# Designing a minibinder against a gamma-glutamylcyclotransferase family protein

The target is a gamma-glutamylcyclotransferase family protein from *Nocardiopsis rhodophaea*.

Target sequence: MVLPPPRGGGASIDVARGPKAGDALFSYGTLMFPEIRIALLGRTVRCRPAAVCGWRAAALKGRPYPGLVAAADATTEGVVILGLSGLDWKTIDRFEGPEYLCRLLDLAGGGTAWAYLWLDPSVVCDDNWDPRRFGRDTLRTYLTAWYEQ

Starting binder sequence: MFTEEQEEALEEFRDYLESYEPGGSLQPFLGTFDALIEAFGIKSPAAKEIVKKMLLEFFSFVASEEVDEEDALAFKKRALENFEKLRKVLEEEQ

Predicted complex (target, then binder):
Amino acid sequence: MVLPPPRGGGASIDVARGPKAGDALFSYGTLMFPEIRIALLGRTVRCRPAAVCGWRAAALKGRPYPGLVAAADATTEGVVILGLSGLDWKTIDRFEGPEYLCRLLDLAGGGTAWAYLWLDPSVVCDDNWDPRRFGRDTLRTYLTAWYEQ
Amino acid sequence: MFTEEQEEALEEFRDYLESYEPGGSLQPFLGTFDALIEAFGIKSPAAKEIVKKMLLEFFSFVASEEVDEEDALAFKKRALENFEKLRKVLEEEQ
């Protein structure tokens, strides 16, 4: 099951539905990079700096991308991505995949956004993911050149 | 001839592609491919062309509205074929 579980036990709660068109996404990983968002979504989308308290963007064993996991004393900085259509959400969900659970989080400073939480604690590292190492020279440069206006 | 880091990046990307099944996650493609690109520093025209093709086909596949199981398996097959071409080019550049 890749959908969020119902909250509150046996009775179905409407939060079992995932994000819808117009809902905001909080990104702490590869989708923080505009080159990746443009390549994935086919256009520039509006975003703003944001953070979530009580979560950390952990390094994952054997994976070059992060997972957001609970950490009471941590705050993770990222971006809130806006203006997403229903098709955009389907594309993002396909990209992220079933190892994540998409959940609505409170943003530091107010408001909410959906985020992809990492499910499998067995591969979570003590260290956090280092975004400075992703896509430095070749990948992001290629994507920038293809989608520059 | 490849360094240990380069061999690991090749192995991780290939392992992802071989384990991919329709409906599975596509983020690992991008992440393991980025690690591969960074480990080699892709500089030659031949390698750059293959990398470009693999990335264009990946993003086109991820954004497709009409993906069935046959489409996903075709993507996997083409990605593996292009990976082997890339590996051969990189070996020749050593």
């Amino acid at each position: 099951m890749v959908l969020p579980p119902p909250r509150g036990g046996g009775a179905s709660i409407d939060v079992a539905r995932g994000p819808k068109a117009g809902d905001a996404l909080f990104s702490y990983g590869t989708l923080m990079f505009p080159e990746i968002r443009i390549a994935l979504l086919g256009r520039t989308v509006r975003c703003r700096p944001a953070a979530v308290c009580g979560w950390r963007a952990a390094a994952l064993k054997g994976r070059p991308y992060p997972g957001l996991v609970a950490a009471a004393d941590a705050t993770t900085e990222g971006v809130v991505i806006l203006g997403l259509s229903g098709l955009d959400w389907k594309t993002i969900d396909r990209f992220e995949g079933p190892e994540y659970l998409c959940r609505l989080l409170d943003l530091a400073g107010g408001g909410t956004a959906w985020a992809y939480l990492w499910l499998d604690p067995s591969v979570v590292c003590d260290d956090n993911w280092d975004p400075r190492r992703f896509g430095r020279d070749t990948l992001r440069t290629y994507l920038t050149a293809w989608y520059e206006q | 001839m490849f360094t240990e880091e380069q061999e690991e990046a090749l192995e991780e990307f290939r392992d992802y592609l071989e384990s991919y099944e329709p409906g599975g996650s596509l983020q690992p493609f991008l992440g393991t491919f980025d690690a591969l690109i960074e480990a080699f520093g892709i500089k030659s025209p031949a390698a750059k062309e293959i990398v470009k093709k693999m990335l264009l086909e990946f993003f086109s596949f991820v954004a497709s509205e009409e993906v069935d199981e046959e489409d996903a398996l075709a993507f996997k097959k083409r990605a593996l074929e292009n990976f082997e071409k890339l590996r051969k080019v990189l070996e020749e550049e050593q």

Every structure and outcome here is a computed prediction, unconfirmed by experiment.

## The binder's second and third helices

The first variant is Q27->V, and its predicted binding is far weaker than that of the starting design, which remains the running best. Binder Q27, early in helix 2, rests against target Y65 and F95, hydrogen-bonds to E96 and shares a backbone hydrogen bond with F95. With valine, the binder cannot be placed reliably. A short, branched side chain probably lacks the reach and polar tip this site calls for.

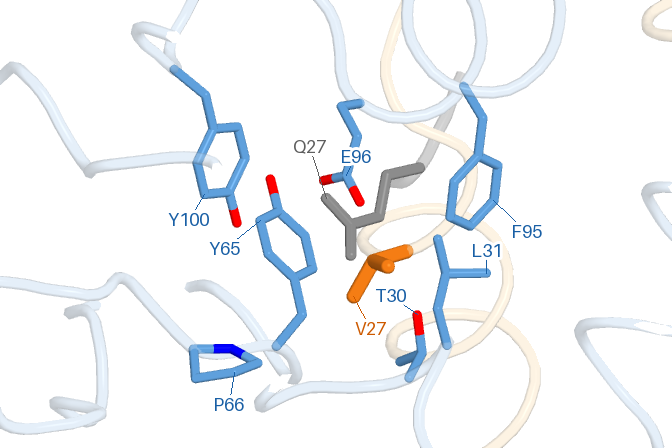
Q27->V overlaid on the earlier pose, with the old side chain gray, the new one orange and target residues including Y65, F95 and E96 blue. Dashes in these pictures mark polar contacts in a single prediction; the text follows the consensus of the predictions, so the two can differ.

Predicted binding after D34->N/K52->P/E65->A is much weaker. In the running best, binder D34 touches target F134 and L139 and hydrogen-bonds to the G135 backbone, while binder K52 and E65 meet target W146 and L87, respectively. The variant has no dependable binding mode. Proline may disrupt helix 3, but its effect cannot be separated from the loss of two carboxylates.

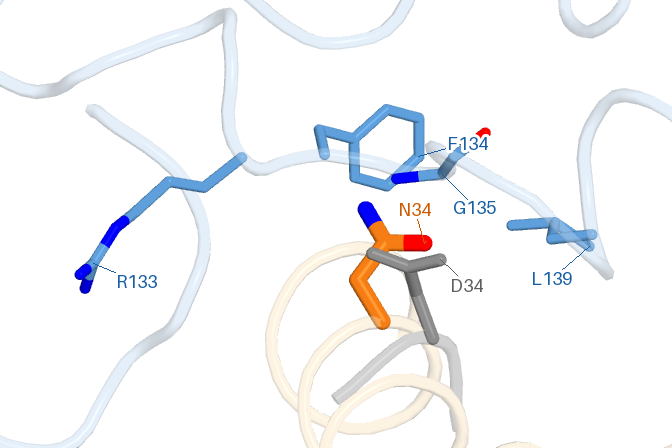
D34->N overlaid on the earlier pose, beside target F134, G135 and L139.

A quick pass on F59->I/V62->F predicts a large loss of binding. These helix 3 residues cover a hydrophobic patch: binder F59 lies against target A39, L40 and L143, and binder V62 against target L40 and F95, with a backbone hydrogen bond to R94. The altered complex is uncertain. Both replacements are still hydrophobic, which suggests that the placement of bulk matters here.

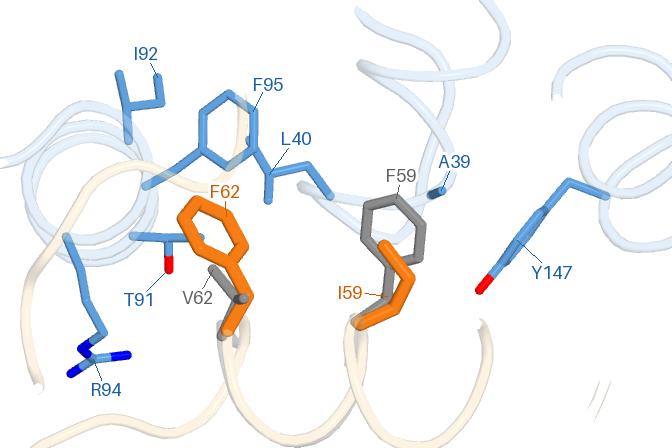
F59->I/V62->F overlaid on the earlier pose, near target A39, L40, R94 and F95.

For the L30->N variant, modelled binding falls far below that of the running best. Binder L30, on helix 2, sits among target I36, F95, F134 and L139, whereas the asparagine variant finds no convincing fit. The likely cost is burying an amide among nonpolar side chains that cannot satisfy its hydrogen bonds.

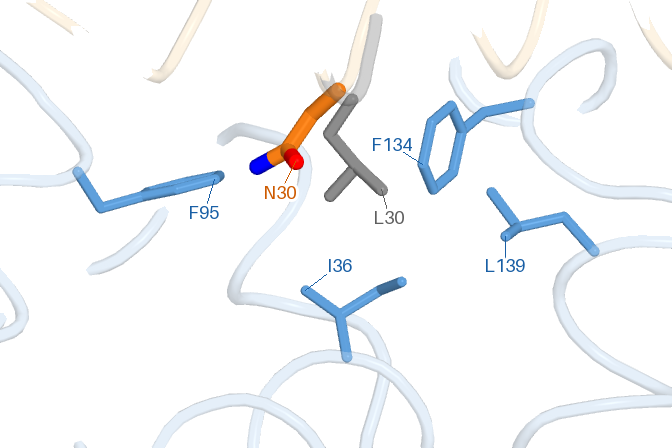
L30->N overlaid on the earlier pose, among target I36, F95, F134 and L139.

Binding after A35->L/E38->Q is predicted to be stronger, and both changes enter the running best. On helix 2, binder A35 has no consistent partner, while leucine reaches target P64. Binder E38 only grazes target G135 through T138, while glutamine hydrogen-bonds to the target's R133 backbone. The added nonpolar contact, the amide's ability to donate a hydrogen bond, or less negative charge near target D137 could each contribute.

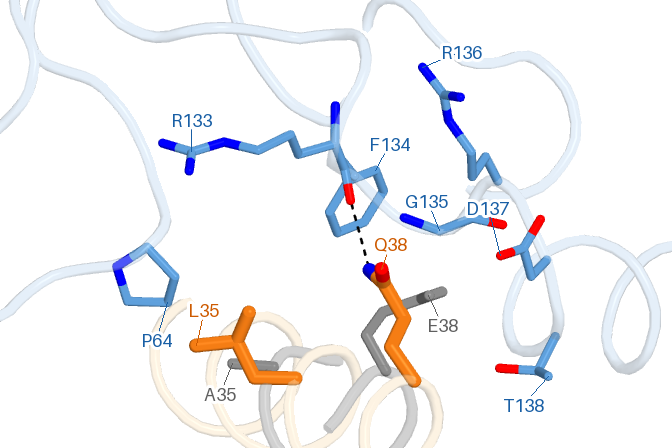
A35->L/E38->Q with target P64 and the stretch from R133 to T138.

In the prediction, L26->Y/G31->K/F59->I seems to hurt binding badly. Beforehand, binder L26 leans on target R94, binder G31 skims target P64, and binder F59 covers target A39, L40 and L143. Afterwards, no reliable complex emerges. F59->I is shared with an earlier large loss, which hints that the ring matters, although neither variant isolates it.

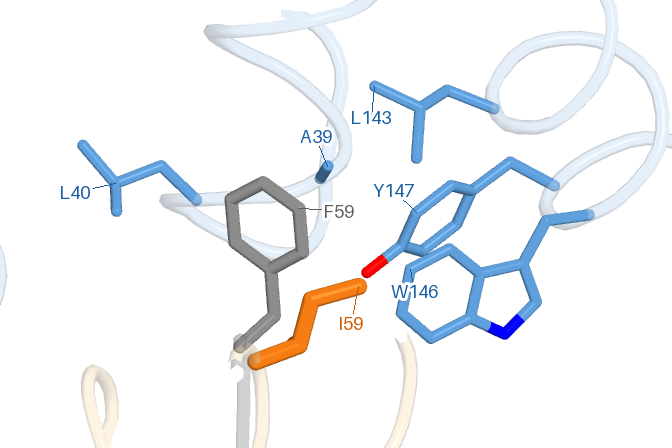
F59->I overlaid on the earlier pose, near target A39, L40 and L143.

Next is the P28->R/A63->D variant, whose computed binding is far weaker than that of the running best. Binder P28 contacts target Y65, and binder A63 lies just within reach of target L40, T91 and R94. The variant's placement is too uncertain to read. Arginine might crowd the start of helix 2, or aspartate might sit poorly beside the hydrophobic patch.

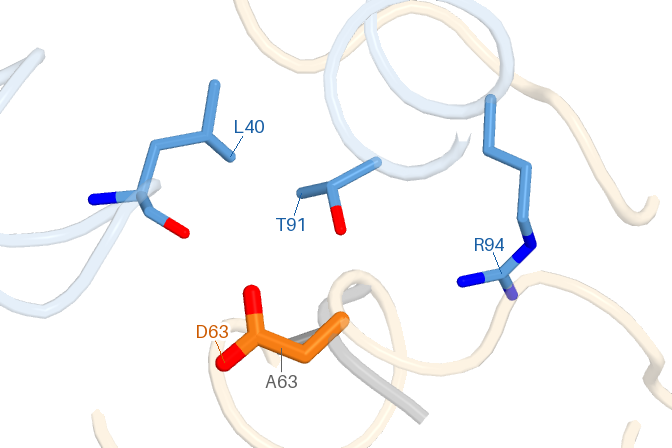
A63->D overlaid on the earlier pose, beside target L40, T91 and R94.

## Helix 3 and the edges of the interface

Expected binding after F61->D is much weaker. Binder F61 makes only glancing contact with target R94, yet with aspartate the binder has no well-defined position on the target. The contacts do not explain a loss this large. Perhaps the ring supports the binder's own fold, which a small charged residue would do poorly.

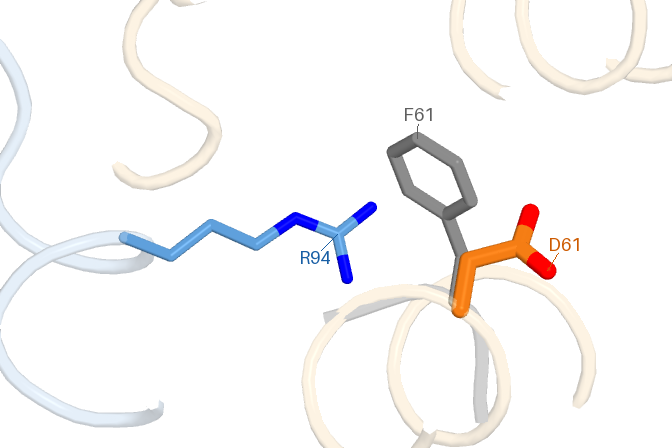
F61->D beside target R94.

A quick pass on L56->G predicts improved binding, and the change is carried forward. Binder L56 presses against target W146, which glycine hardly reaches, and binder S25 also loses its hydrogen bond to the target's E96 backbone. These losses do not account for the gain, but they suggest that leucine's contact with the tryptophan is dispensable.

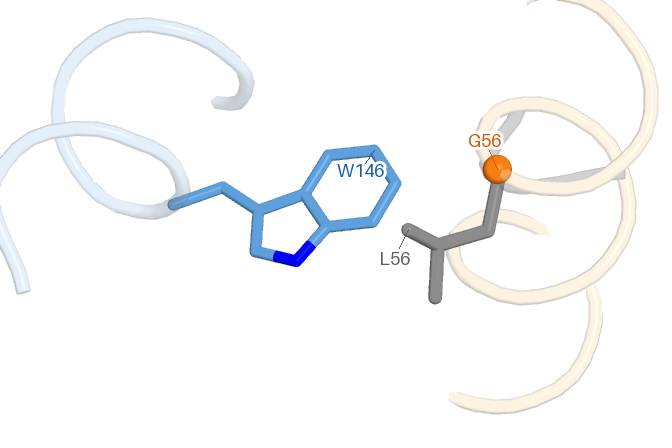
L56->G beside target W146.

The P28->G/K52->R/S64->K variant is predicted to bind more strongly than the running best and takes its place. Glycine gives up most of proline's contact with target Y65. Binder K52 by now touches target Y142 and W146, with a backbone hydrogen bond to Y142, whereas R52 has no lasting partner. In the loop after helix 3, binder K64 makes a backbone hydrogen bond to target R94, which S64 only brushes at this stage.

Elsewhere, binder S25 regains its bond to the target's E96 backbone, binder L26 pairs its backbone with that of target F95, and binder E66 forms a salt bridge with target K90. Binder L30 loses contact with target L139. The binder may be settling toward the target's K90–E96 stretch, though no single change can take the credit.

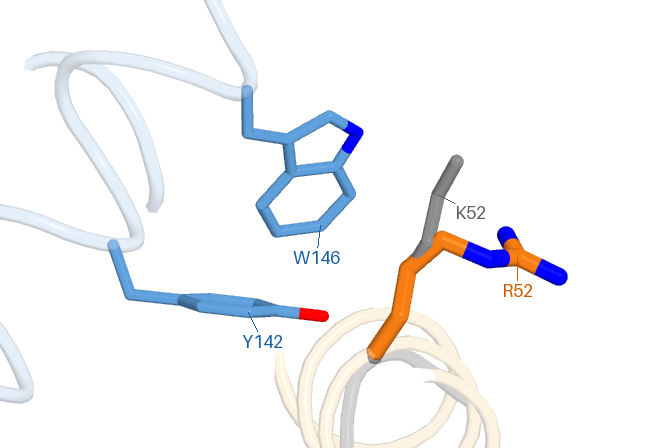
K52->R with target Y142 and W146.

## Around target F95, R94 and the F134 loop

Modelled binding after Q27->R/F58->N is far weaker. Binder Q27 now nestles among target Y65, F95, E96 and Y100, hydrogen-bonding to the last two and to the F95 backbone. Binder F58 also lies against target F95. The variant yields no trustworthy arrangement. Arginine may be too long for the glutamine's site, and asparagine removes an aromatic partner of target F95, so either could be responsible.

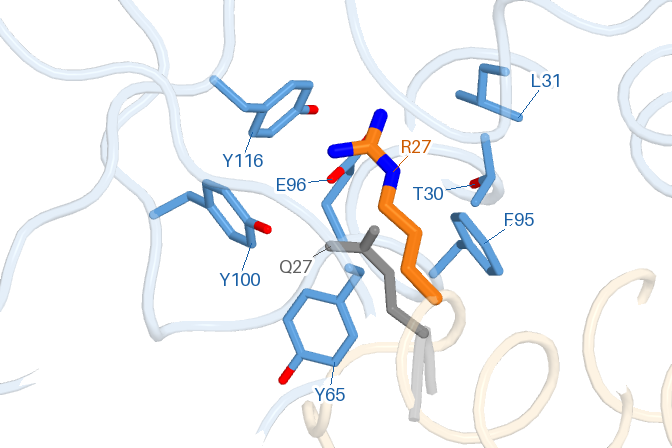
Q27->R overlaid on the earlier pose, among target Y65, F95, E96 and Y100.

As modelled, D34->Y seems to hurt binding. The tyrosine still touches target F134 and L139 and lies against G135, but aspartate's hydrogen bond to the G135 backbone is gone. Binder Q38 also loses its bond to the target's R133 backbone. This part of the target appears to favor a small hydrogen-bonding partner over extra aromatic surface.

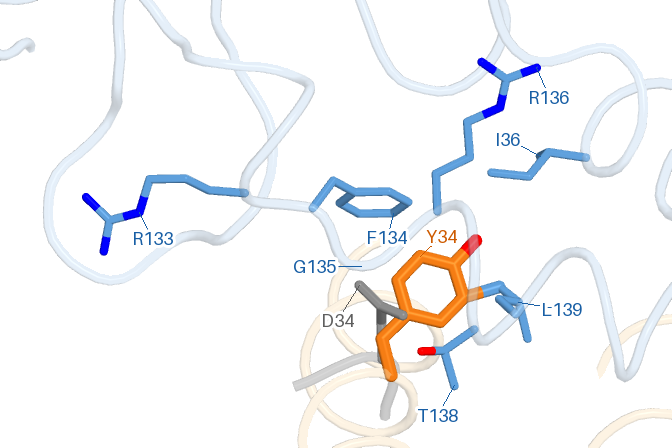
D34->Y with target R133, F134, G135 and L139.

For the Q27->L/Q38->R/V62->F variant, predicted binding is far below that of the running best. The changes remove the amide that bonds to target E96 and Y100, replace the partner of the target's R133 backbone, and enlarge the side chain facing target L40 and F95. No credible pose results. The loss fits a need for glutamine at binder position 27, but V62->F also appears in an earlier large loss.

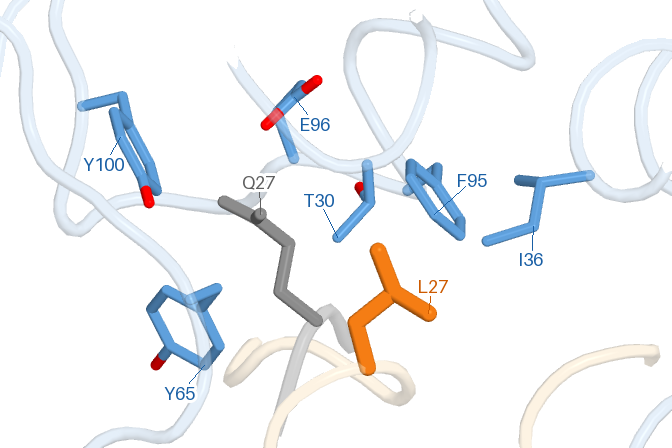
Q27->L among target Y65, F95, E96 and Y100.

Computed binding after G31->F/K64->R/E65->R is weaker. Binder G31 scarcely meets target P64, while phenylalanine spreads across target T30, P64, Y65, W129 and F134. The two arginines preserve the binder loop's backbone bonds to target R94 and K90 and its contact with L87, and binder Q27 adds a bond to the target's E96 backbone. The contacts leave the decline unexplained. Possibly the ring strains the fit, or the more positive loop is repelled by target K90 and R94.

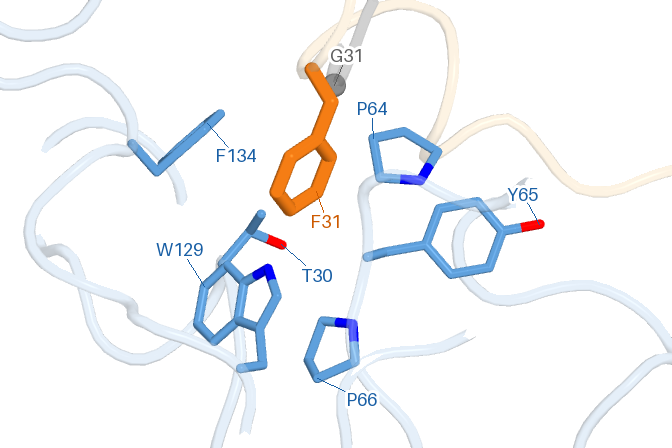
G31->F with target T30, P64, Y65, W129 and F134.

A quick pass on L26->E/E65->R predicts a steep drop in binding. Binder E26 stays against target R94 and adds a salt bridge to it, but loses leucine's packing and backbone bond with target F95. Binder R65 nearly leaves target L87 and loses the backbone bond to K90. New contacts of binder L30 with target F134 and L139, and a backbone bond from binder F61 to target R94, do not compensate. The hold on the target's L87–F95 stretch probably matters more than these additions.

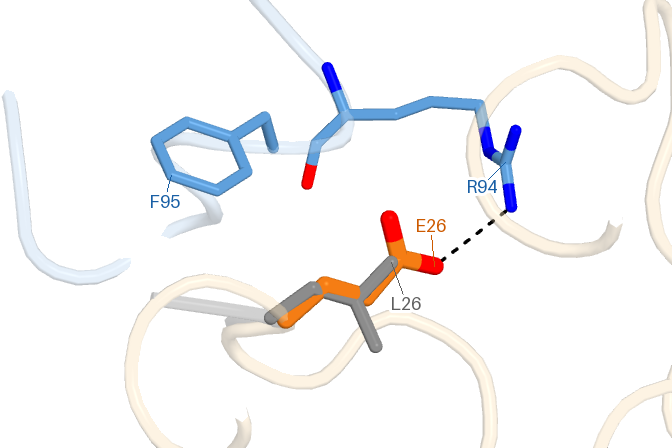
L26->E beside target R94 and F95.

The L30->K/G56->Q variant is expected to bind far more weakly than the running best. Binder L30 fits against target I36 and F95, and binder G56 is only faintly in touch with target W146. The variant cannot be positioned with confidence. A charge in the hydrophobic site is the likelier cause, given the result of L30->N, although the glutamine may contribute.

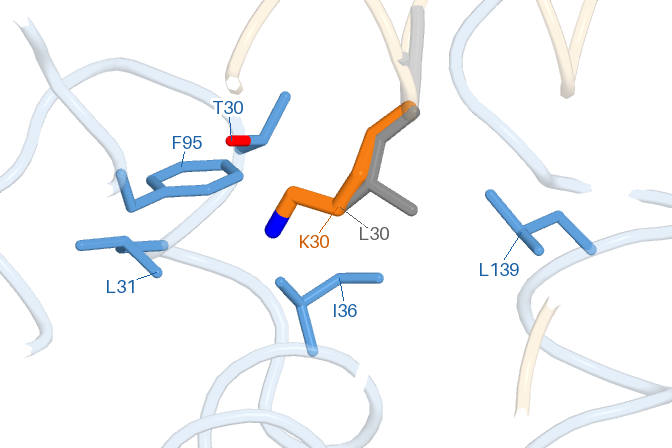
L30->K overlaid on the earlier pose, near target I36, F95 and L139.

Binding after Q27->D/K48->M is predicted to be much weaker. Binder K48, on helix 3, merely skims target Y142, whereas binder Q27 hydrogen-bonds to target F95, E96 and Y100. The new contacts are unknown because the pose is unreliable. Suspicion falls on aspartate, which is shorter than glutamine and would bring a negative charge near target E96.

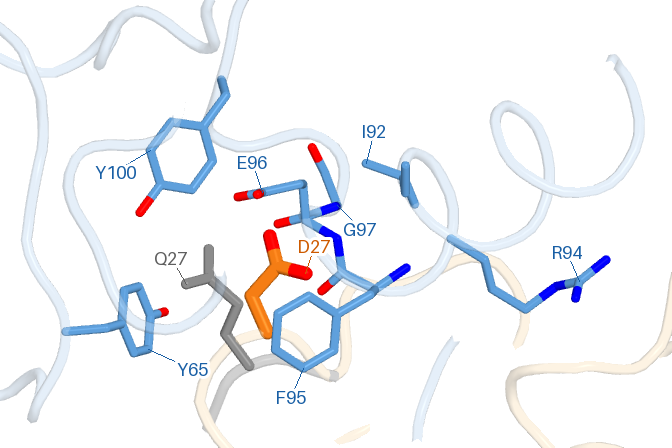
Q27->D overlaid on the earlier pose, near target Y65, F95, E96 and Y100.

In the prediction, G28->I seems to hurt binding. Isoleucine restores close contact with target Y65, and binder L30 regains target L139. However, neighboring binder Q27 trades its hydrogen bond to target Y100 for one to target T30. A branched side chain here may push the glutamine away from its preferred position.

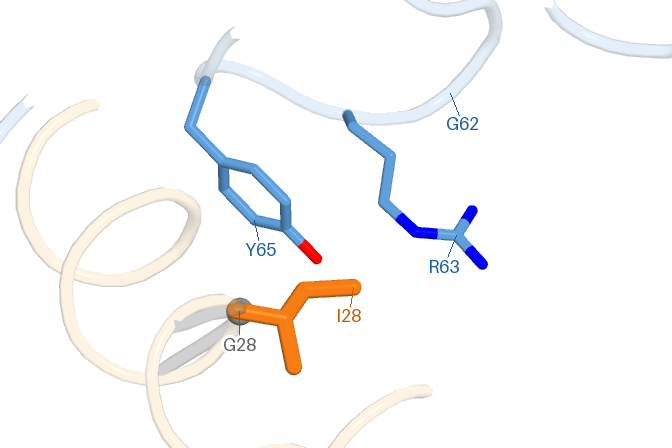
G28->I with target G62, R63 and Y65.

## The whole interface

The overall best design carries P28->G/A35->L/E38->Q/K52->R/L56->G/S64->K. Its predicted binding is far stronger than that of the starting design, and its interface is modelled with confidence.

Final binder sequence: MFTEEQEEALEEFRDYLESYEPGGSLQGFLGTFDLLIQAFGIKSPAAKEIVRKMLGEFFSFVAKEEVDEEDALAFKKRALENFEKLRKVLEEEQ

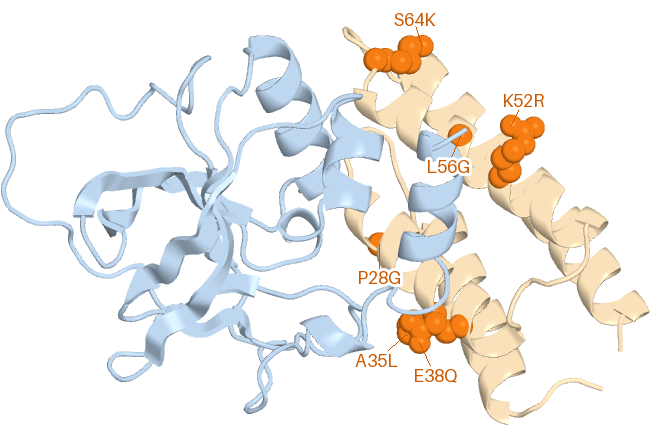
The final complex, with the target pale blue, the binder pale orange and side chains that differ from the start as orange spheres.

The predictions favor a binder built around target F95. Binder L26 and Q27 bond to its backbone, and the glutamine also bonds to target E96 and Y100. Every variant replacing Q27 fares far worse. Binder position 30 needs a hydrophobic side chain such as leucine against target I36 and F95. Binder F58, F59 and V62 extend the nonpolar surface toward target L40 and L143, although the evidence for them comes only from combined changes.

At the edges, the predictions favor polar contacts: binder D34 and Q38 with the backbone of target G135 and R133, and the binder's K64–E66 loop with target R94 and K90. Glycine does better than isoleucine at binder position 28 and better than leucine at 56, and close contact with target W146 appears unnecessary.

The predictions argue against polar residues at binder position 30, tyrosine at 34 and aspartate in place of F61. More tentatively, they disfavor large side chains at 31 and 62, isoleucine at 59 and arginine at 65. Extra contacts are not worth pursuing at the expense of the hydrogen bonds around target F95.